# Mutating a nanobody against Glutaredoxin 2

The surface of Glutaredoxin 2 covered by this nanobody consisted of a strand and the loop following it, bordered by other loops and by helices. It presented a neighboring tyrosine and tryptophan among acidic and basic side chains. All structures and outcomes here were computed, and none was measured in an experiment.

Target sequence: MTRITLISRGGCHLCEVAEQTLDRIAPGDWTRVDVDSSVELQRDYDDRVPVILLDGREHGYWRVEEARLLRDLARQPGEPHL

Starting binder: EVQLVESGGGLVQPGGSLTLSCAASGSISSFKQMAWYRQAPGKKRELVAGIYSDGGTFYMDSVKGRFTISRDNAKNSVYLQMNSLRAEDTAVYYCTASLLPDDDDYFSMYWGQGTLVTVSS

Folding the sequences together gives this model.
Amino acid sequence: MTRITLISRGGCHLCEVAEQTLDRIAPGDWTRVDVDSSVELQRDYDDRVPVILLDGREHGYWRVEEARLLRDLARQPGEPHL
Amino acid sequence: EVQLVESGGGLVQPGGSLTLSCAASGSISSFKQMAWYRQAPGKKRELVAGIYSDGGTFYMDSVKGRFTISRDNAKNSVYLQMNSLRAEDTAVYYCTASLLPDDDDYFSMYWGQGTLVTVSS
């Protein structure tokens, strides 16, 4: 089960850049979810895609923040920040 | 409490320029990123330009080369310089800001009330 979820939309340039970034820094550890696949995802994320979730919690949007994401990936899920 | 106040909107002729300003009140040491959205009548609100705390910027394709976003951290402000304005730029422009997330919060997104830009001959 992947720790990273990217809420994304086809034809979205920022979304494509985010997907390419995640393929580079976290290969095999992320899953793409189409924001248009449900009304609930659209309600929550439609005007903010791409949205990055780490362990089910929003980590950022528009851009993958590489340094912060890599730092937080080094922690176990639910482990408090230092 | 964070509040965002936009200013600088108005009526301008095609080809003209405007500078929008967005001043934040409250503690802004937590701001991660700021952006401008716009909403034209009958259309969905759309992201126009954004700026991160590290100075990185992005723009929607239709405004690239005409609009410039900038940030003054000492004044807790973001600006949108709009040049070569076109009728299709007519919209209410909204400033947004996001706080830095912590372990149990991802972030909160704050919105201003909007400032109207009308581009008409």

Numbering runs sequentially along each chain, without an antibody scheme. Every mutation was in the binder, and each variant was compared with the template, the best design up to that point.

## Y52->E/S98->Y

Y52 in CDR2 lay against target W62 and R63, hydrogen-bonding to the R63 backbone. S98 in CDR3 hydrogen-bonded to target Y61. Following Y52->E/S98->Y, the complex showed impaired predicted binding. No reliable pose emerged, and the effects of the two mutations could not be separated.

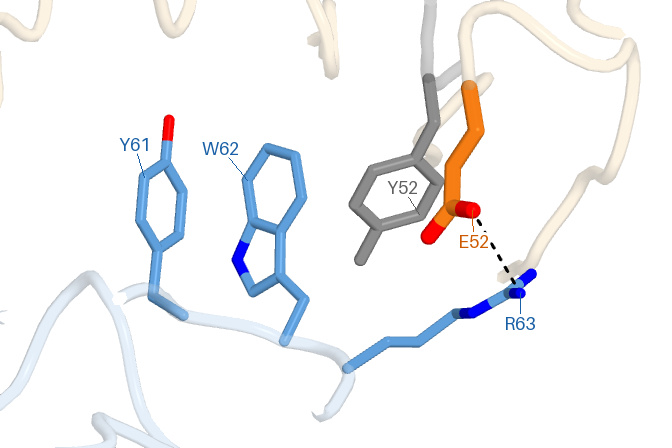
Y52->E near target Y61, W62 and R63, with the old side chain gray, the new one orange and target residues blue. Here and below, any dashes link polar atoms that lie close in one sampled model; the text counts only contacts that most of the models share.

## Y106->E/M109->R

In CDR3, Y106 grazed target E58, while M109 rested on target R48 and Y61. The binder carrying Y106->E/M109->R was predicted to outperform the template, and replaced it.

R109 kept the Y61 contact and formed a salt bridge with target D47, while E106 lay against E58. The bridge may have outweighed the like charges now placed near target R48 and E58, although neither mutation was tried alone.

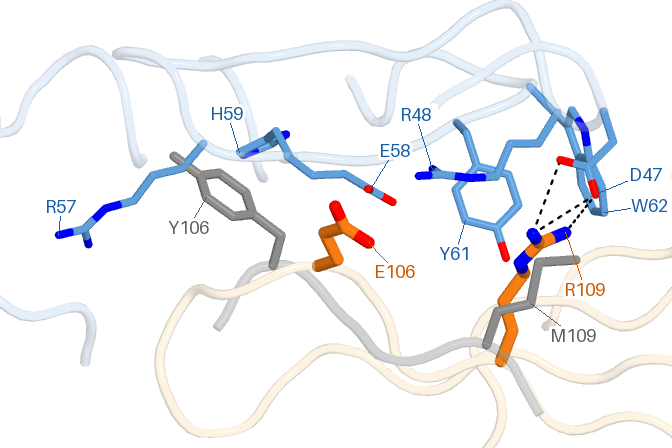
Y106->E/M109->R with target residues including D47, R48, E58 and Y61.

## Y52->N

Y52->N exchanged the ring lying against target W62 and R63 for a short amide. In terms of predicted binding, this was a large step backward. The binder could not be placed with confidence, perhaps because asparagine offers too little surface to cover those large side chains.

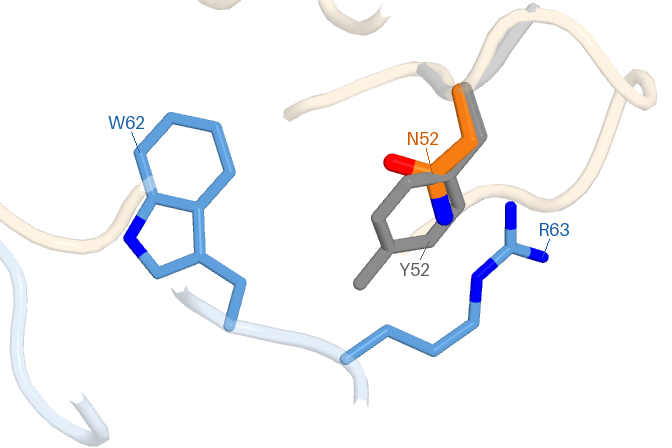
Y52->N laid onto the template's pose, beside target W62 and R63.

## K32->Y/D54->N

K32 in CDR1 formed a salt bridge with target E65, close to the like-charged target R68. D54 in CDR2 formed another with target R63. When K32->Y/D54->N was modeled, the complex was strongly destabilized, and its geometry was uncertain. Removing both charges was a plausible cause, with the share of each unknown.

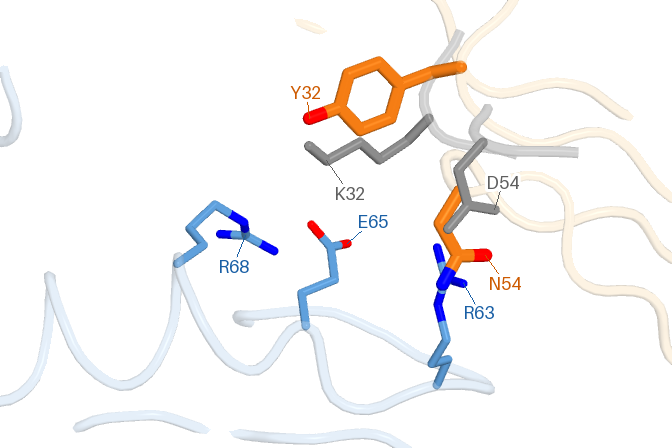
K32->Y/D54->N laid onto the template's pose, beside target R63, E65 and R68.

## F58->L/R109->N

F58 in CDR2 touched target L14 and W62, and R109 paired with target D47 while contacting Y61. F58->L/R109->N was expected to lower affinity.

L58 reached W62 but no longer L14, and N109 only brushed target R48, E58 and Y61. Elsewhere, binder F107 traded Y61 for E58, and binder Y52 regained its hydrogen bond to the target backbone. The missing salt bridge and the reduced nonpolar contact may both have contributed.

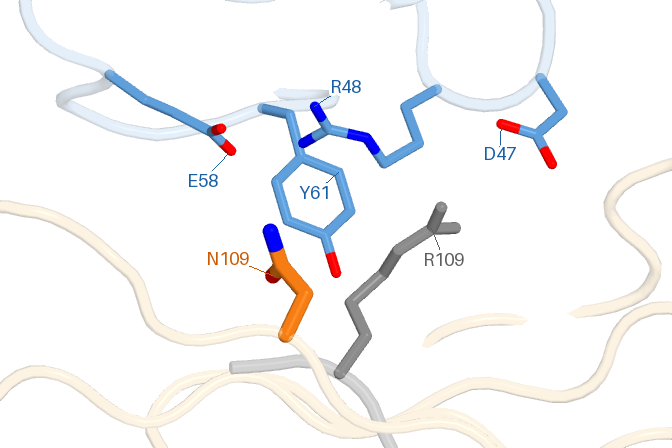
R109->N with target D47, R48, E58 and Y61.

## Q33->L/A35->I

Q33 and A35, both in CDR1, sat against target W62. Q33->L/A35->I made for a much worse binder in the prediction, with no dependable pose. A branched isoleucine may have crowded the tryptophan, or the polar amide of glutamine may have been missed.

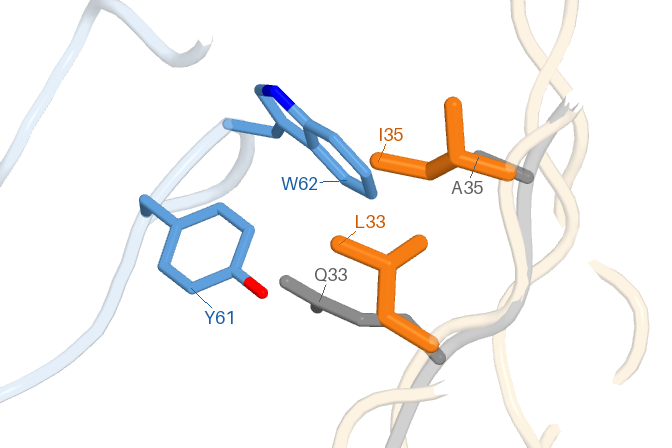
Q33->L/A35->I laid onto the template's pose, beside target Y61 and W62.

## F58->Y

F58->Y added a hydroxyl to the ring contacting target L14 and W62. Following this mutation, the complex showed severely impaired predicted binding. No trustworthy pose was available to explain it, but burying a hydroxyl among nonpolar groups without a hydrogen-bond partner would be costly.

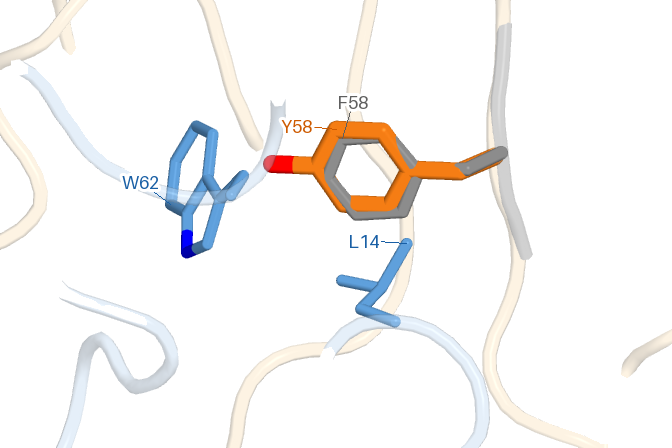
F58->Y laid onto the template's pose, beside target L14 and W62.

## S98->Y/E106->R

S98 hydrogen-bonded to target Y61, and E106 lay against target E58 despite their shared charge. The variant carrying S98->Y/E106->R was predicted to underperform the template by a wide margin, and its placement was unresolved.

Arginine might have been expected to suit E58, so suspicion fell on the bulky Y98, which had also appeared in the first variant. That mutation was never isolated, however.

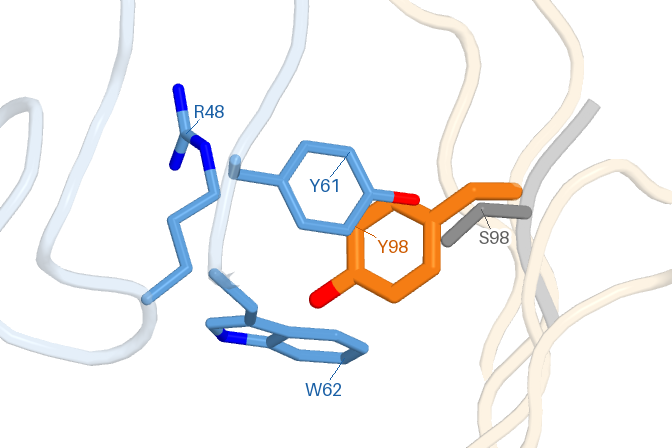
S98->Y with target R48, Y61 and W62.

## Y52->E

Y52->E, now on its own, removed the ring covering target W62 and R63. For predicted binding, it was a major step back, and no convincing pose resulted. As with asparagine, the loss of aromatic surface probably mattered, and a charge complementary to R63 did not appear to compensate.

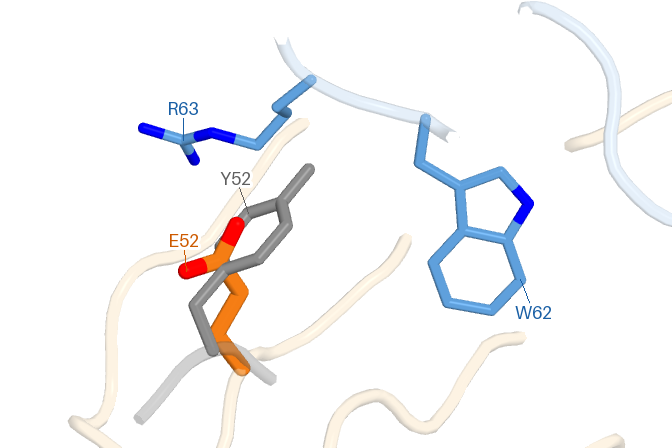
Y52->E with target W62 and R63.

## Y52->F/F107->W

Y52 contacted target W62 and R63, while F107 in CDR3 lay along target H59, G60 and Y61. When Y52->F/F107->W was modeled, the complex was stabilized, and this variant became the template.

F52 kept both contacts, suggesting that the hydroxyl was dispensable. W107 covered the same stretch of strand and also reached target E58, against which binder E106 no longer packed. A broader ring may suit the exposed surface over a glycine, but the gain could be assigned only to the pair.

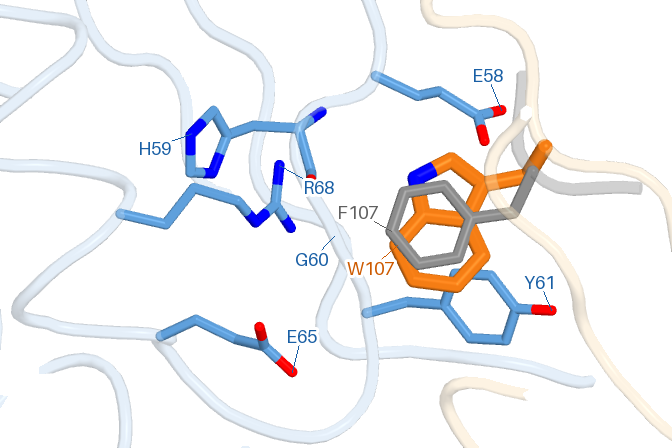
F107->W with target residues including E58, H59, G60 and Y61.

## A35->L/F58->Y

A35 and F58 both touched target W62, and F58 also met target L14. A35->L/F58->Y was expected to lower affinity sharply. The model gave no reliable arrangement of the complex. Since F58->Y had been damaging alone, this variant said little about leucine at position 35.

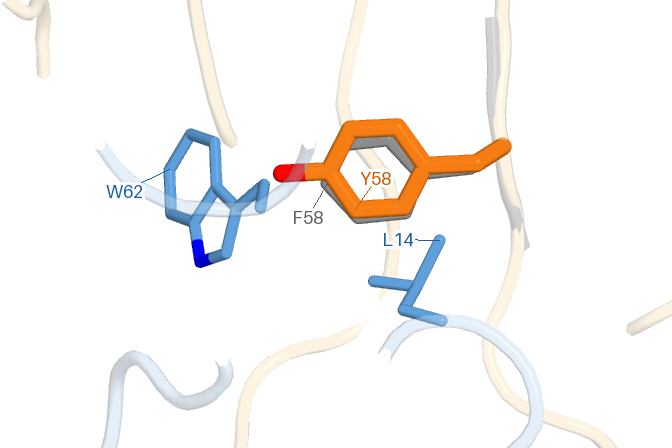
F58->Y superimposed on the template's pose, near target L14 and W62.

## D105->G

D105 in CDR3 touched target R57 and hydrogen-bonded to target H81. D105->G made for an essentially unchanged binder in the prediction, so the template kept its aspartate. G105 had no consistent contact with the target, which suggested that the lost interactions were worth little.

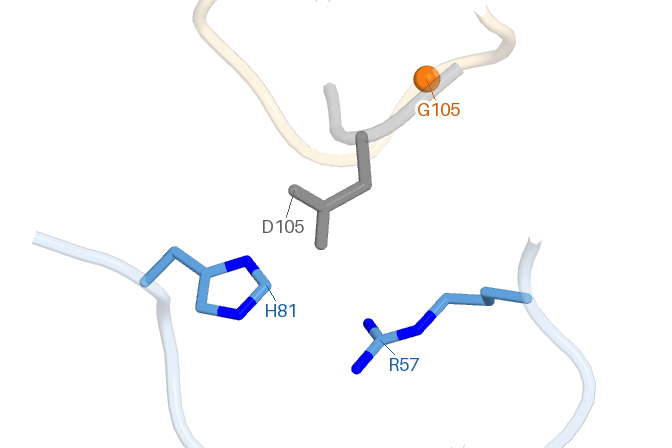
D105->G with target R57 and H81.

## P101->D

P101 in CDR3 made no lasting contact with the target. Following P101->D, the complex showed improved predicted binding, and the mutation was carried forward. D101 had no lasting contact either, so the contacts did not explain the gain. A change in loop flexibility or overall charge was possible.

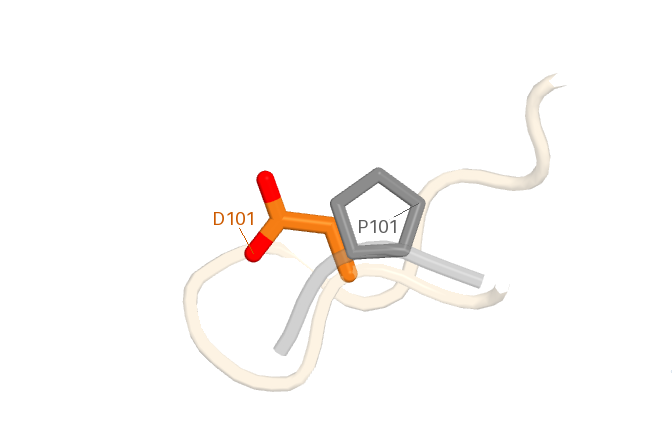
P101->D, with no target residue close enough to be drawn.

## F52->Y/F58->I

F52 rested on target W62 and R63, and F58 on target L14 and W62. The binder carrying F52->Y/F58->I fell far short of the template in predicted binding.

Both new residues kept those partners, and Y52 added contact with target E65 and hydrogen bonds to the backbone of target Y61 and R63. However, binder Q33 lost its hydrogen bond to Y61, binder L100 left target R68, and the hydrogen bond from binder W107 moved from the backbone of target H59 to E58. These shifts did not clearly explain so large a loss. Earlier templates had tolerated Y52, making I58 the likelier cause, though this remained unproven.

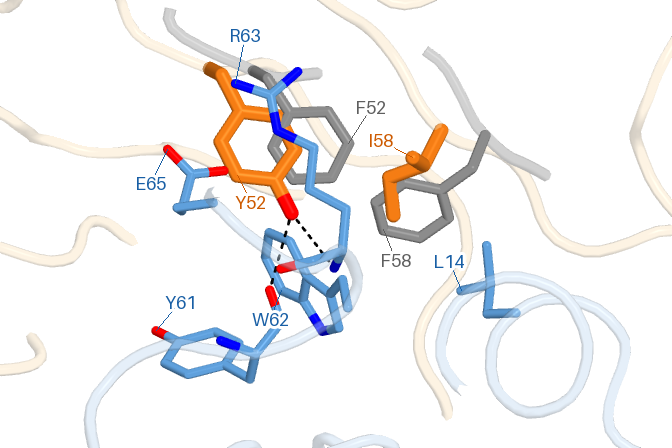
F52->Y/F58->I with target L14, Y61, W62, R63 and E65.

## D54->T

D54->T removed the carboxylate paired with target R63. In terms of computed binding, it was a large setback.

T54 instead touched target A74 and Q76 and hydrogen-bonded to the A74 backbone. Binder K44 lost its salt bridge to target D46, and binder D105 its hydrogen bond to target H81. Such scattered changes suggested that the binder had shifted, and that pairing with R63 had helped to hold it in register.

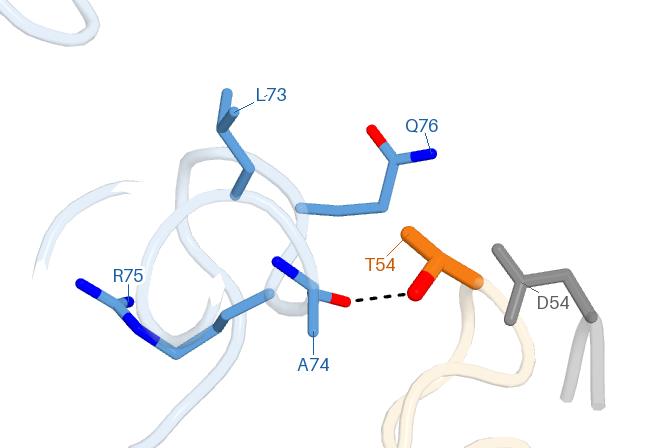
D54->T with the template laid onto the new pose, beside target L73, A74, R75 and Q76.

## D105->G

In the template that now contained D101, D105 lay against target H81 and hydrogen-bonded to it. When D105->G was modeled here, the complex was practically unaffected, and the template was retained. G105 only skimmed target R57, E58 and H81, again implying a minor role for this side chain.

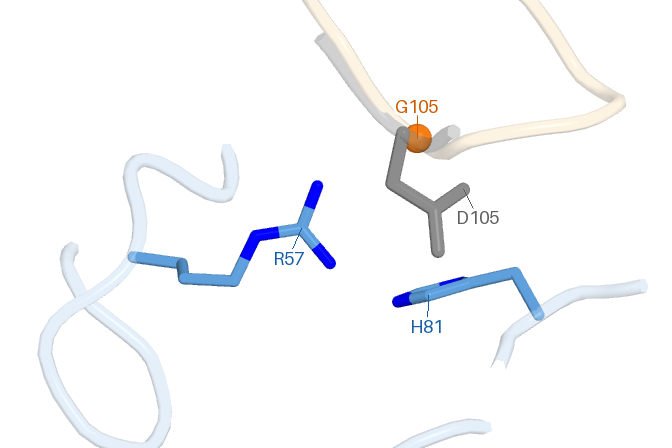
D105->G beside target R57 and H81.

## F52->E/L100->E

F52 covered target W62 and R63, and L100 in CDR3 leaned on target R68. F52->E/L100->E was expected to reduce affinity greatly, and no credible pose was found. Although each glutamate replaced a residue next to an arginine, earlier variants suggested that losing the ring at position 52 could account for the result by itself.

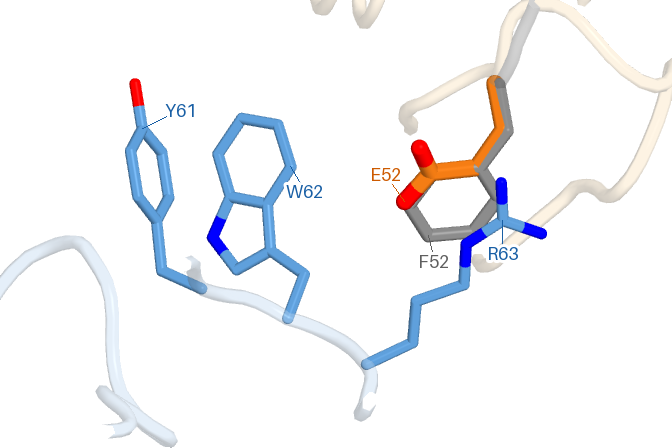
F52->E laid onto the template's pose, beside target Y61, W62 and R63.

## F52->V/D54->Y

F52 lay against target W62 and R63, while D54 formed its salt bridge with R63. F52->V/D54->Y made for a far poorer binder in the prediction.

V52 touched only R63. Y54 hydrogen-bonded to the backbone of target Y61 and R63 and lay along R63, V64 and E65, while binder K32 and F58 gained packing against E65 and R63, respectively. These additions apparently could not replace the aromatic contact and the charge pair.

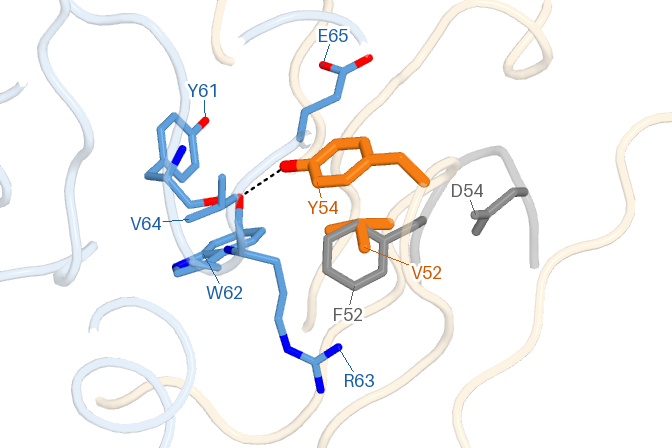
F52->V/D54->Y with the template laid onto the new pose, beside target Y61 through E65.

## The resulting design and the target's preferences

The best design carried Y52->F/P101->D/Y106->E/F107->W/M109->R and was predicted to bind far better than the starting nanobody, with a confidently modeled interface.

Final binder: EVQLVESGGGLVQPGGSLTLSCAASGSISSFKQMAWYRQAPGKKRELVAGIFSDGGTFYMDSVKGRFTISRDNAKNSVYLQMNSLRAEDTAVYYCTASLLDDDDDEWSRYWGQGTLVTVSS

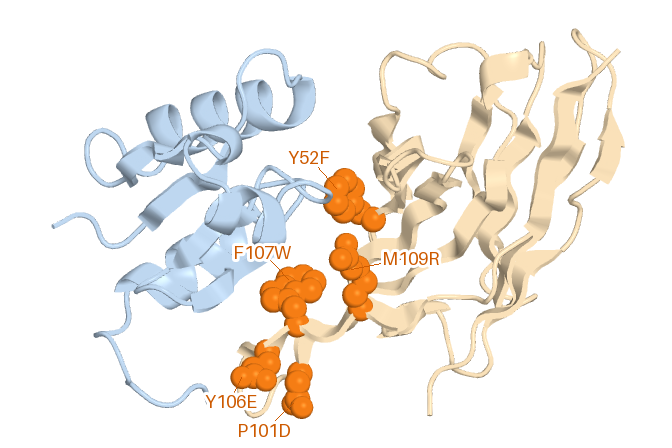
The whole final complex, with the target pale blue, the binder pale orange and side chains that differ from the start as orange spheres.

The predictions favored a binder that surrounded target W62, using Q33, A35, F52 and F58 together with framework residues Y37 and L47. Position 52 called for an aromatic ring, and position 58 did best with phenylalanine. Along the target strand, the favored design placed a broad tryptophan at 107 and kept a small serine at 98 to hydrogen-bond with target Y61.

Around this core, the predictions favored complementary charges. The clearest case was binder D54 with target R63, accompanied by binder K32, K44 and R109 with target E65, D46 and D47, respectively. Aspartate at binder position 101 helped without any steady contact, whereas the side chain at 105 mattered little.

The changes to avoid, according to the predictions, were a nonaromatic residue at binder position 52, a hydroxyl on the ring at 58 and loss of the negative charge at 54. Larger side chains at 35 and 98 also looked unfavorable, although they were tried only alongside other mutations.